# Mutational analysis of a nanobody designed against a halobacterial acyl dehydratase

The target is an acyl dehydratase from Halobacteria: MPPQEGDTHVVERSFSPETVRQFADLSGDDQPRHTEPDPDGRLLVHGLLTATLPTEVGGELGVLGRTFEFEFHRPVYTGQTVRCACVVEAVEETDDRYDLTVGVTCTRDGDVVMTGSVTGIVEG

The starting nanobody, numbered sequentially rather than by an antibody scheme, is: QVQLVESGGGLVQPGGSLRLSCAASGSTSGIQVMGWYRQAPGEQRESVASMIVDRYPDYADSVKGRFTISRDNAKNTVALQMNSLKPEDTAVYYCHALYRRGGRAPEYWGQGTQVTVSS

All structures and outcomes here come from computational prediction, not from experiment.

## 1. Y56S/D58Y/A105K

In the binder's CDR2, Tyr56 lies against target Thr8 and Val10, while Asp58 hydrogen-bonds to target Thr107 and the backbone of Asp109 and Gly110. Ala105 in CDR3 contacts target Thr115 and Glu71.

Y56S/D58Y/A105K is predicted to bind far worse, so the starting design remains the baseline. The mutant cannot be placed reliably. Losing the aromatic ring at 56 or the hydrogen bonds at 58 may contribute, but the three effects are inseparable.

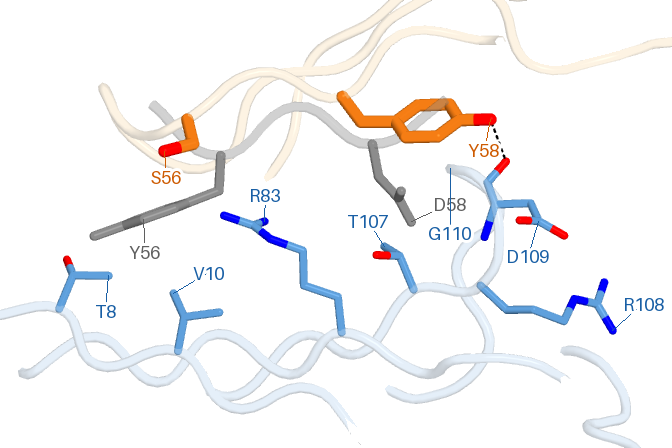
D58Y and Y56S, with old side chains gray, new ones orange and target residues, including Thr8, Val10, Arg83 and Thr107, blue. Here and below, any dashes link polar atoms that lie close in one sampled model; the text goes by what most predictions agree on, which may be fewer bonds.

## 2. R100H/E107D

Two CDR3 salt bridges are at stake here: Arg100 pairs with target Glu89, and Glu107 with target Arg74. The double mutant comes out behind in the prediction and is dropped. Its pose is uncertain, although the shorter side chains may struggle to reach their former partners.

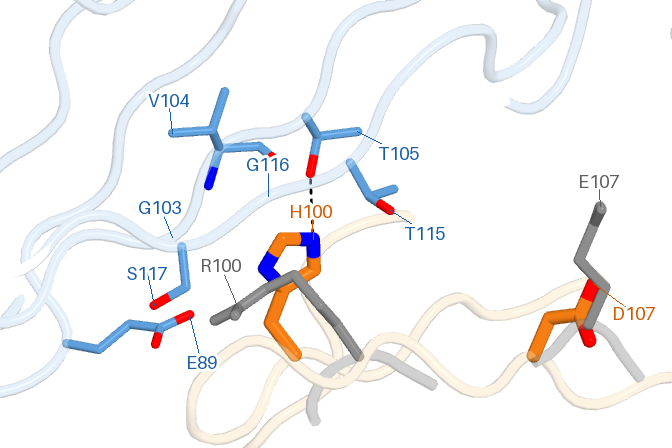
R100H and E107D, shown with target residues including Glu89, Val104 and Thr115.

## 3. I52L/P57I/R100H

R100H now accompanies two CDR2 mutations. Binder Ile52 rests on target Ala85, Thr105 and Thr107, and the backbone of Pro57 hydrogen-bonds to target Arg83.

The combination is far superior by the score and becomes the baseline. Leu52 contacts target Arg83, Ala85 and Thr105, whereas Ile57 only grazes Arg83. His100 meets target Gly103 and hydrogen-bonds to Glu89 and the backbone of Val104 and Gly116. Target Arg83 also gains packing from binder Tyr56 and a salt bridge with Asp58, while binder Val33, Tyr37 and Ser47 lose packing around target Asp111 and Val112. A better fit across the target's strands plausibly outweighs these losses, though no single mutation can be credited.

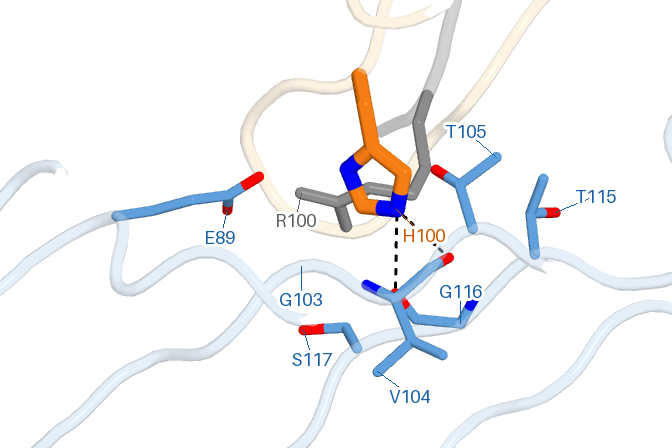
R100H among target residues including Glu89, Gly103, Val104 and Gly116.

## 4. V33D

Val33 in CDR1 makes only light contact with target Thr105, Thr107 and Val112. Substituting aspartate is predicted to diminish binding sharply, and valine stays. No dependable complex emerges, possibly because a carboxylate here would shed water without finding a compensating positive charge.

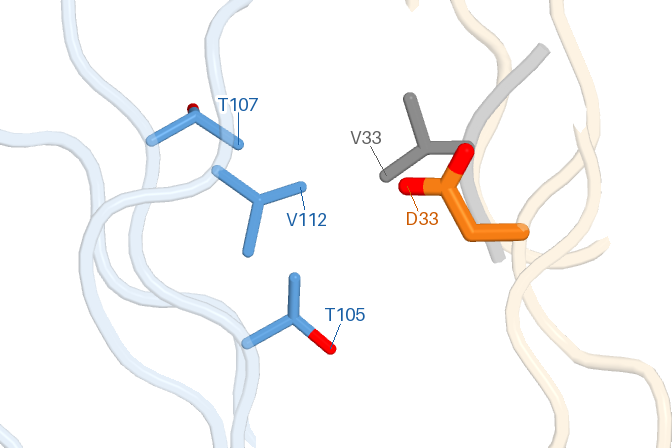
V33D beside target Thr105, Thr107 and Val112.

## 5. L52D

This mutation puts a charge where binder Leu52 meets target Arg83, Ala85 and Thr105. By the model, the mutant is much less likely to bind, and the baseline stands. Its placement is unresolved; the nearby arginine apparently cannot compensate for lost nonpolar packing.

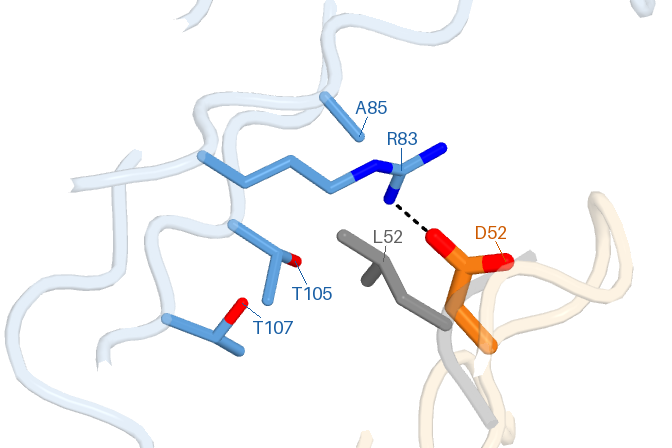
L52D with target Arg83, Ala85, Thr105 and Thr107.

## 6. H96I

His96, at the base of CDR3, just brushes target Val112. The isoleucine variant is inferior by the score and is set aside. Ile96 has no consistent contact with the target. So small a change in contacts explains little, and histidine may instead help support the loop.

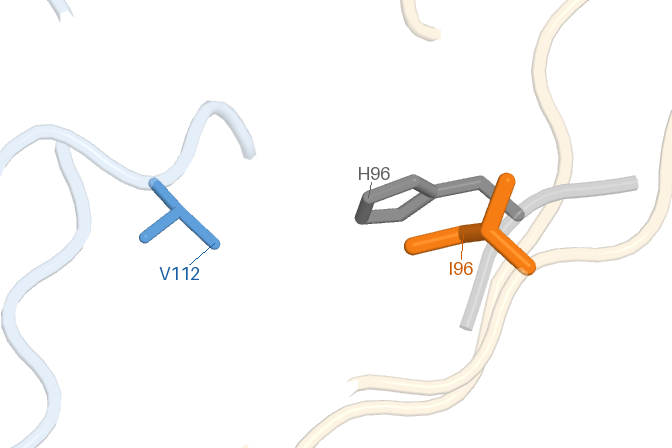
H96I near target Val112.

## 7. L98P/G102Y/G103S

Within CDR3, Leu98 sits against target Thr105, Val112 and Thr115, while binder Gly102 and Gly103 skim target Glu89 and Ser117, respectively. Changing all three puts the design far behind in the prediction, and none is retained.

Tyr102 hydrogen-bonds to target Glu89 and binder Gln32 gains packing with Thr105, but Pro98 reaches only Val112. Binder His100 loses target Gly103 and Val104, and Ala105 loses target Thr115. Adding a proline while removing two flexible glycines may distort the loop.

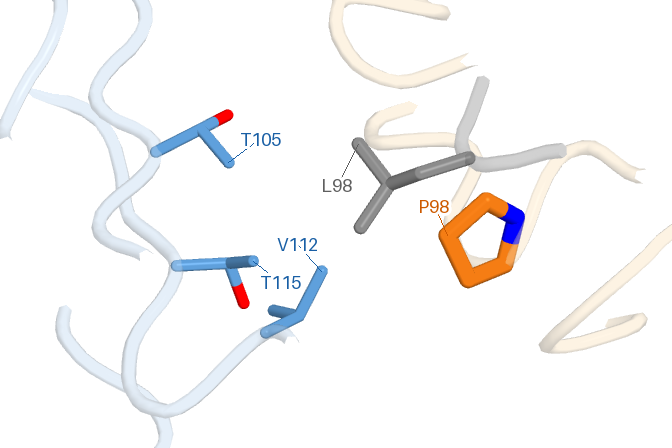
L98P facing target Thr105, Val112 and Thr115.

## 8. L52W

Tryptophan replaces binder Leu52 against target Arg83, Ala85 and Thr105. The mutant is predicted to bind much worse, so leucine is kept. The model settles on no trustworthy arrangement, perhaps because the indole is too bulky for this site.

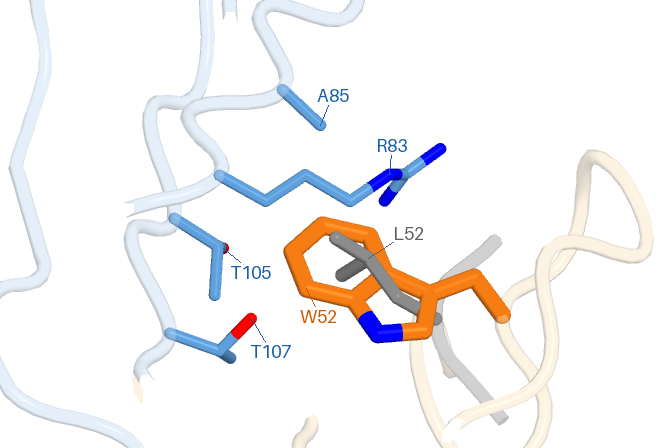
L52W with target Arg83, Ala85, Thr105 and Thr107.

## 9. I57T/R101E

Ile57 in CDR2 and Arg101 in CDR3 make glancing contacts with target Arg83 and Glu89, respectively. The double mutant comes out about level in the prediction, leaving the baseline unchanged. Thr57 still grazes Arg83, Glu101 has no persistent partner, and binder His100 loses its hydrogen bond to Glu89. Neither original side chain, nor that bond, appears essential.

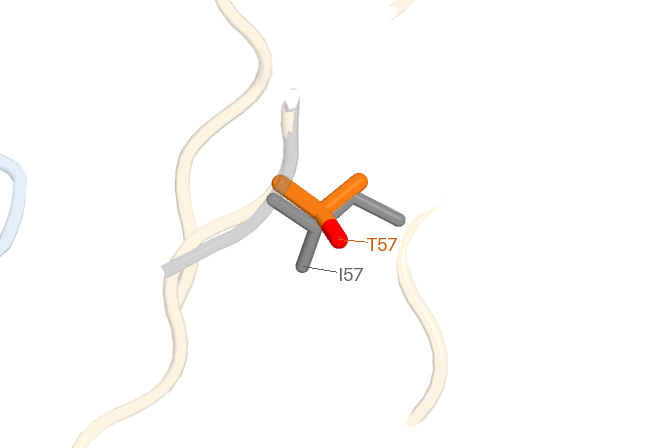
I57T, with no target residue close enough to be drawn.

## 10. Q32R/R55T/E107N

This round alters all three CDRs. In the baseline, Gln32 hydrogen-bonds to target Thr105, Arg55 lightly contacts target Thr8 and Val10, and Glu107 forms a salt bridge with target Arg74.

The variant is less likely to bind, by the model, and is discarded. Yet Arg32 contacts target Val87 and Thr105 and pairs with Glu89, while Thr55 meets Val10. Binder Tyr56, Ile57 and Arg101 gain interactions with target Glu12, Arg83 and Glu5, respectively. The Arg74 bridge and the bond from His100 to Glu89 disappear. These exchanges offer no clear explanation, but show that added contacts need not improve a prediction.

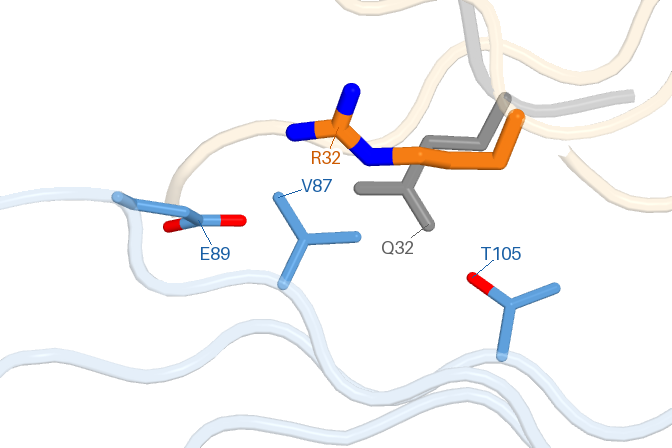
Q32R alongside target Val87, Glu89 and Thr105.

## 11. Y56E

Glutamate takes the place of binder Tyr56, which leans on target Val10 and Arg83. The result is markedly inferior by the score and is not adopted. No reliable pose is available, but the site may need the ring's broad surface more than a charge complementary to Arg83.

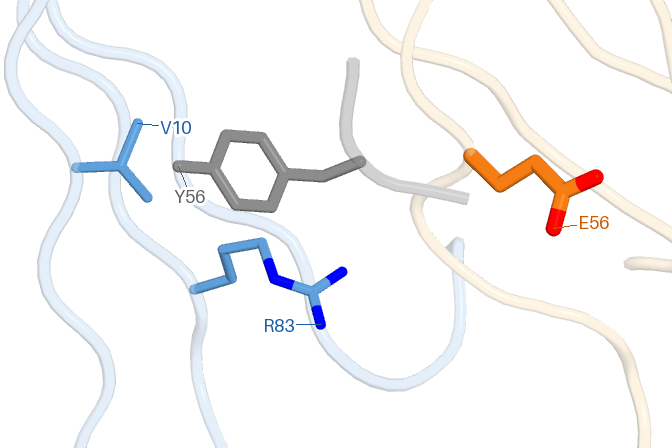
Y56E laid onto the baseline's pose, next to target Val10 and Arg83.

## 12. G102F/E107D

In CDR3, Gly102 has marginal contact with target Glu89, and Glu107 pairs with target Arg74. Together, G102F and E107D are predicted to boost binding, and both enter the baseline.

Phe102 lies across target Glu89, Ala90 and Thr101, and its backbone hydrogen-bonds to Glu89. Binder Gln32 gains packing against target Thr105, while Asp107 has no stable contact and His100 no longer bonds to Glu89. The added aromatic surface is the likelier benefit, although it is not tested alone. The Arg74 salt bridge appears dispensable in this setting.

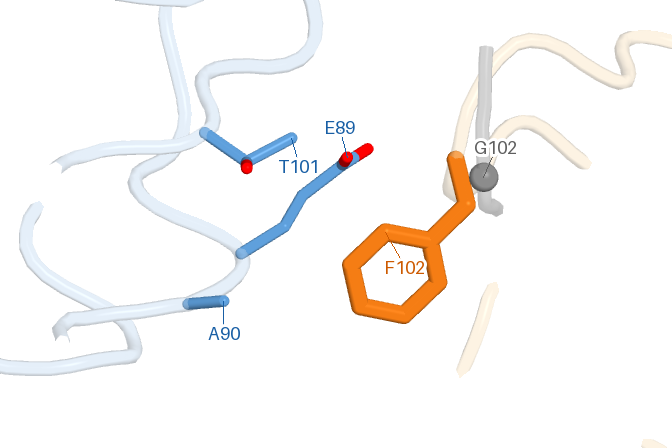
G102F against target Glu89, Ala90 and Thr101.

## 13. Y56K/A105V

Binder Tyr56 covers target Val10 and Arg83, and binder Ala105 touches target Thr115. With lysine and valine in their places, the design falls far behind in the prediction and is abandoned.

Both new residues keep those partners, and binder Arg55 gains target Thr8, but Ser50 loses target Gly110. Lys56 forms a salt bridge with target Glu12 while bringing its positive charge close to Arg83. Repulsion may contribute, as may Val105, but loss of the ring is common to all three substitutions at 56.

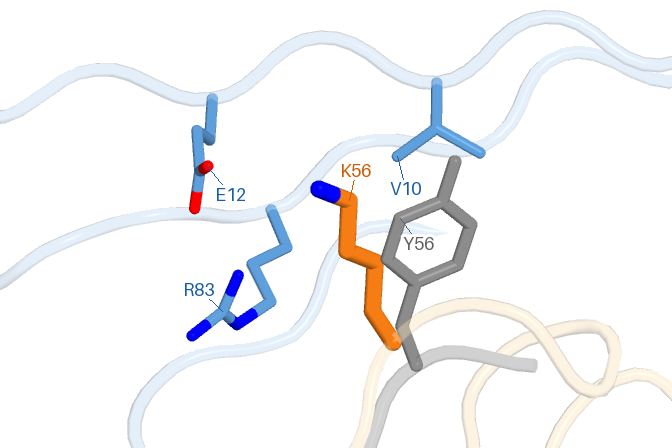
Y56K with target Val10, Glu12 and Arg83.

## 14. L52F

Phenylalanine is introduced where binder Leu52 contacts target Arg83, Ala85 and Thr105. The model makes this variant far less likely to bind, and the baseline holds.

Phe52 keeps those partners and adds target Thr107, but binder Gln32, Ser50 and Val53 lose their packing with target Thr105, Gly110 and Thr8, respectively. The larger ring probably props neighbouring residues away from the surface, consistent with the tryptophan result.

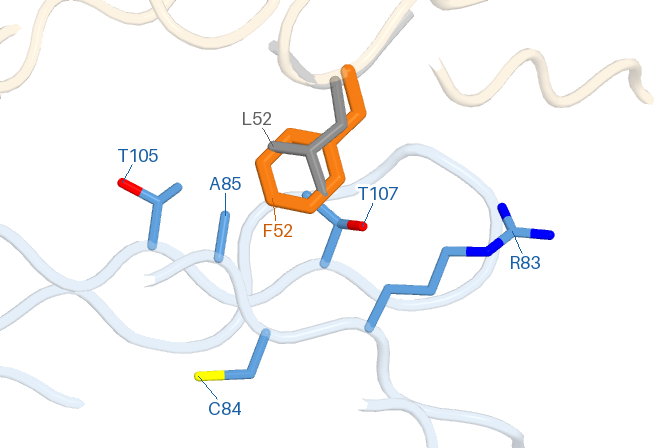
L52F among target residues including Arg83, Ala85, Thr105 and Thr107.

## 15. H100N

His100 in CDR3 contacts target Gly103, Val104 and Thr115 and hydrogen-bonds to the backbone of Val104 and Gly116. The asparagine variant is predicted to bind better and becomes the baseline.

Asn100 preserves the Val104 backbone bond and adds a hydrogen bond to target Thr105, while binder Arg101 settles against target Glu89. Although other histidine contacts vanish, the compact amide may fit these strands more comfortably.

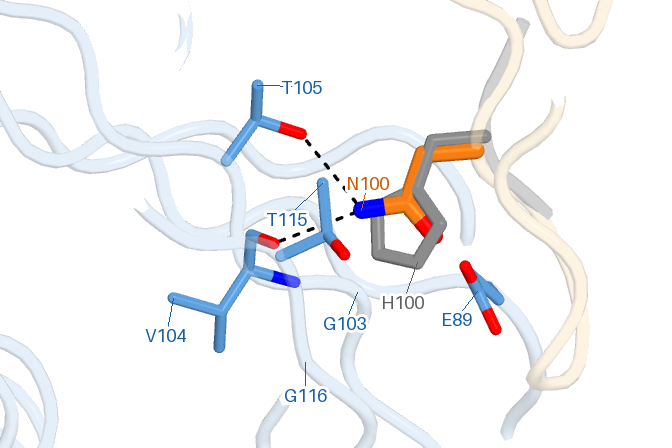
H100N with target residues including Val104, Thr105 and Gly116.

## 16. Q32L/I57E/D58H

Binder Gln32 rests against target Thr105, and Ile57 grazes target Arg83. Binder Asp58 forms a salt bridge with that arginine and touches target Asp109. The triple mutation is predicted to diminish binding greatly and is not kept.

Leu32 shifts to target Val87, the Glu57 backbone bonds to Arg83, and His58 contacts Asp109 and Gly110, while binder Ser50 loses Gly110. The missing salt bridge is a plausible cause, though the other mutations may share responsibility.

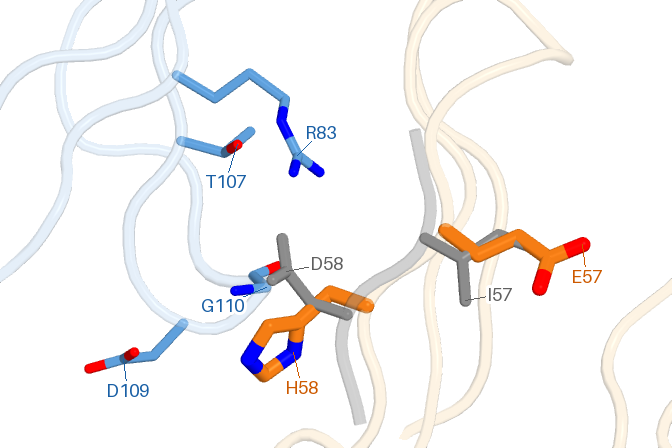
D58H and I57E near target Arg83, Thr107, Asp109 and Gly110.

## The final design and what the predictions favor

The best design comes from round 15 and carries I52L/P57I/R100N/G102F/E107D. It is predicted to bind far better than the starting nanobody, with a confidently modelled interface.

Its sequence is: QVQLVESGGGLVQPGGSLRLSCAASGSTSGIQVMGWYRQAPGEQRESVASMLVDRYIDYADSVKGRFTISRDNAKNTVALQMNSLKPEDTAVYYCHALYNRFGRAPDYWGQGTQVTVSS

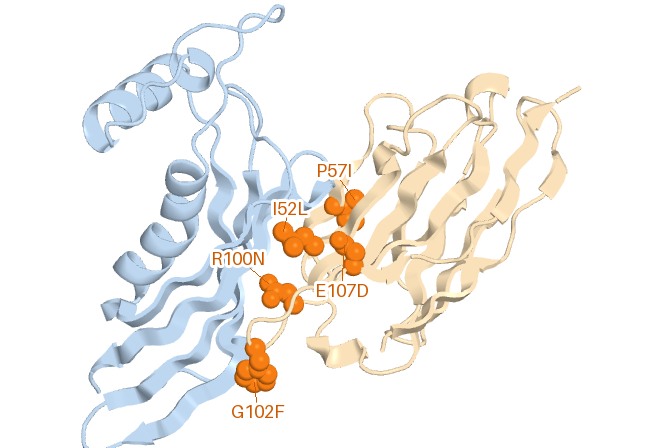
The final complex, with the target pale blue, the binder pale orange and side chains that differ from the start as orange spheres.

The predictions favor a binder that covers the target's exposed strands with CDR2 and CDR3. In CDR2, position 52 suits a medium aliphatic residue, leucine, over target Arg83, Ala85 and Thr105. Position 56 favors tyrosine against target Val10 and Arg83, and position 58 probably needs an acid to pair with that arginine.

In CDR3, the predictions prefer a compact hydrogen-bonding residue, asparagine, at 100, beside target Val104 and Thr105. Combined mutations also support leucine at 98 against target Val112 and phenylalanine at 102 over target Glu89, Ala90 and Thr101. Binder positions 57, 101 and 107 appear more tolerant.

The binder changes to avoid, by the model, are aspartate at 33 or 52, aromatic bulk at 52, loss of the ring at 56, isoleucine at 96 and, less certainly, mutations that restrict the CDR3 backbone.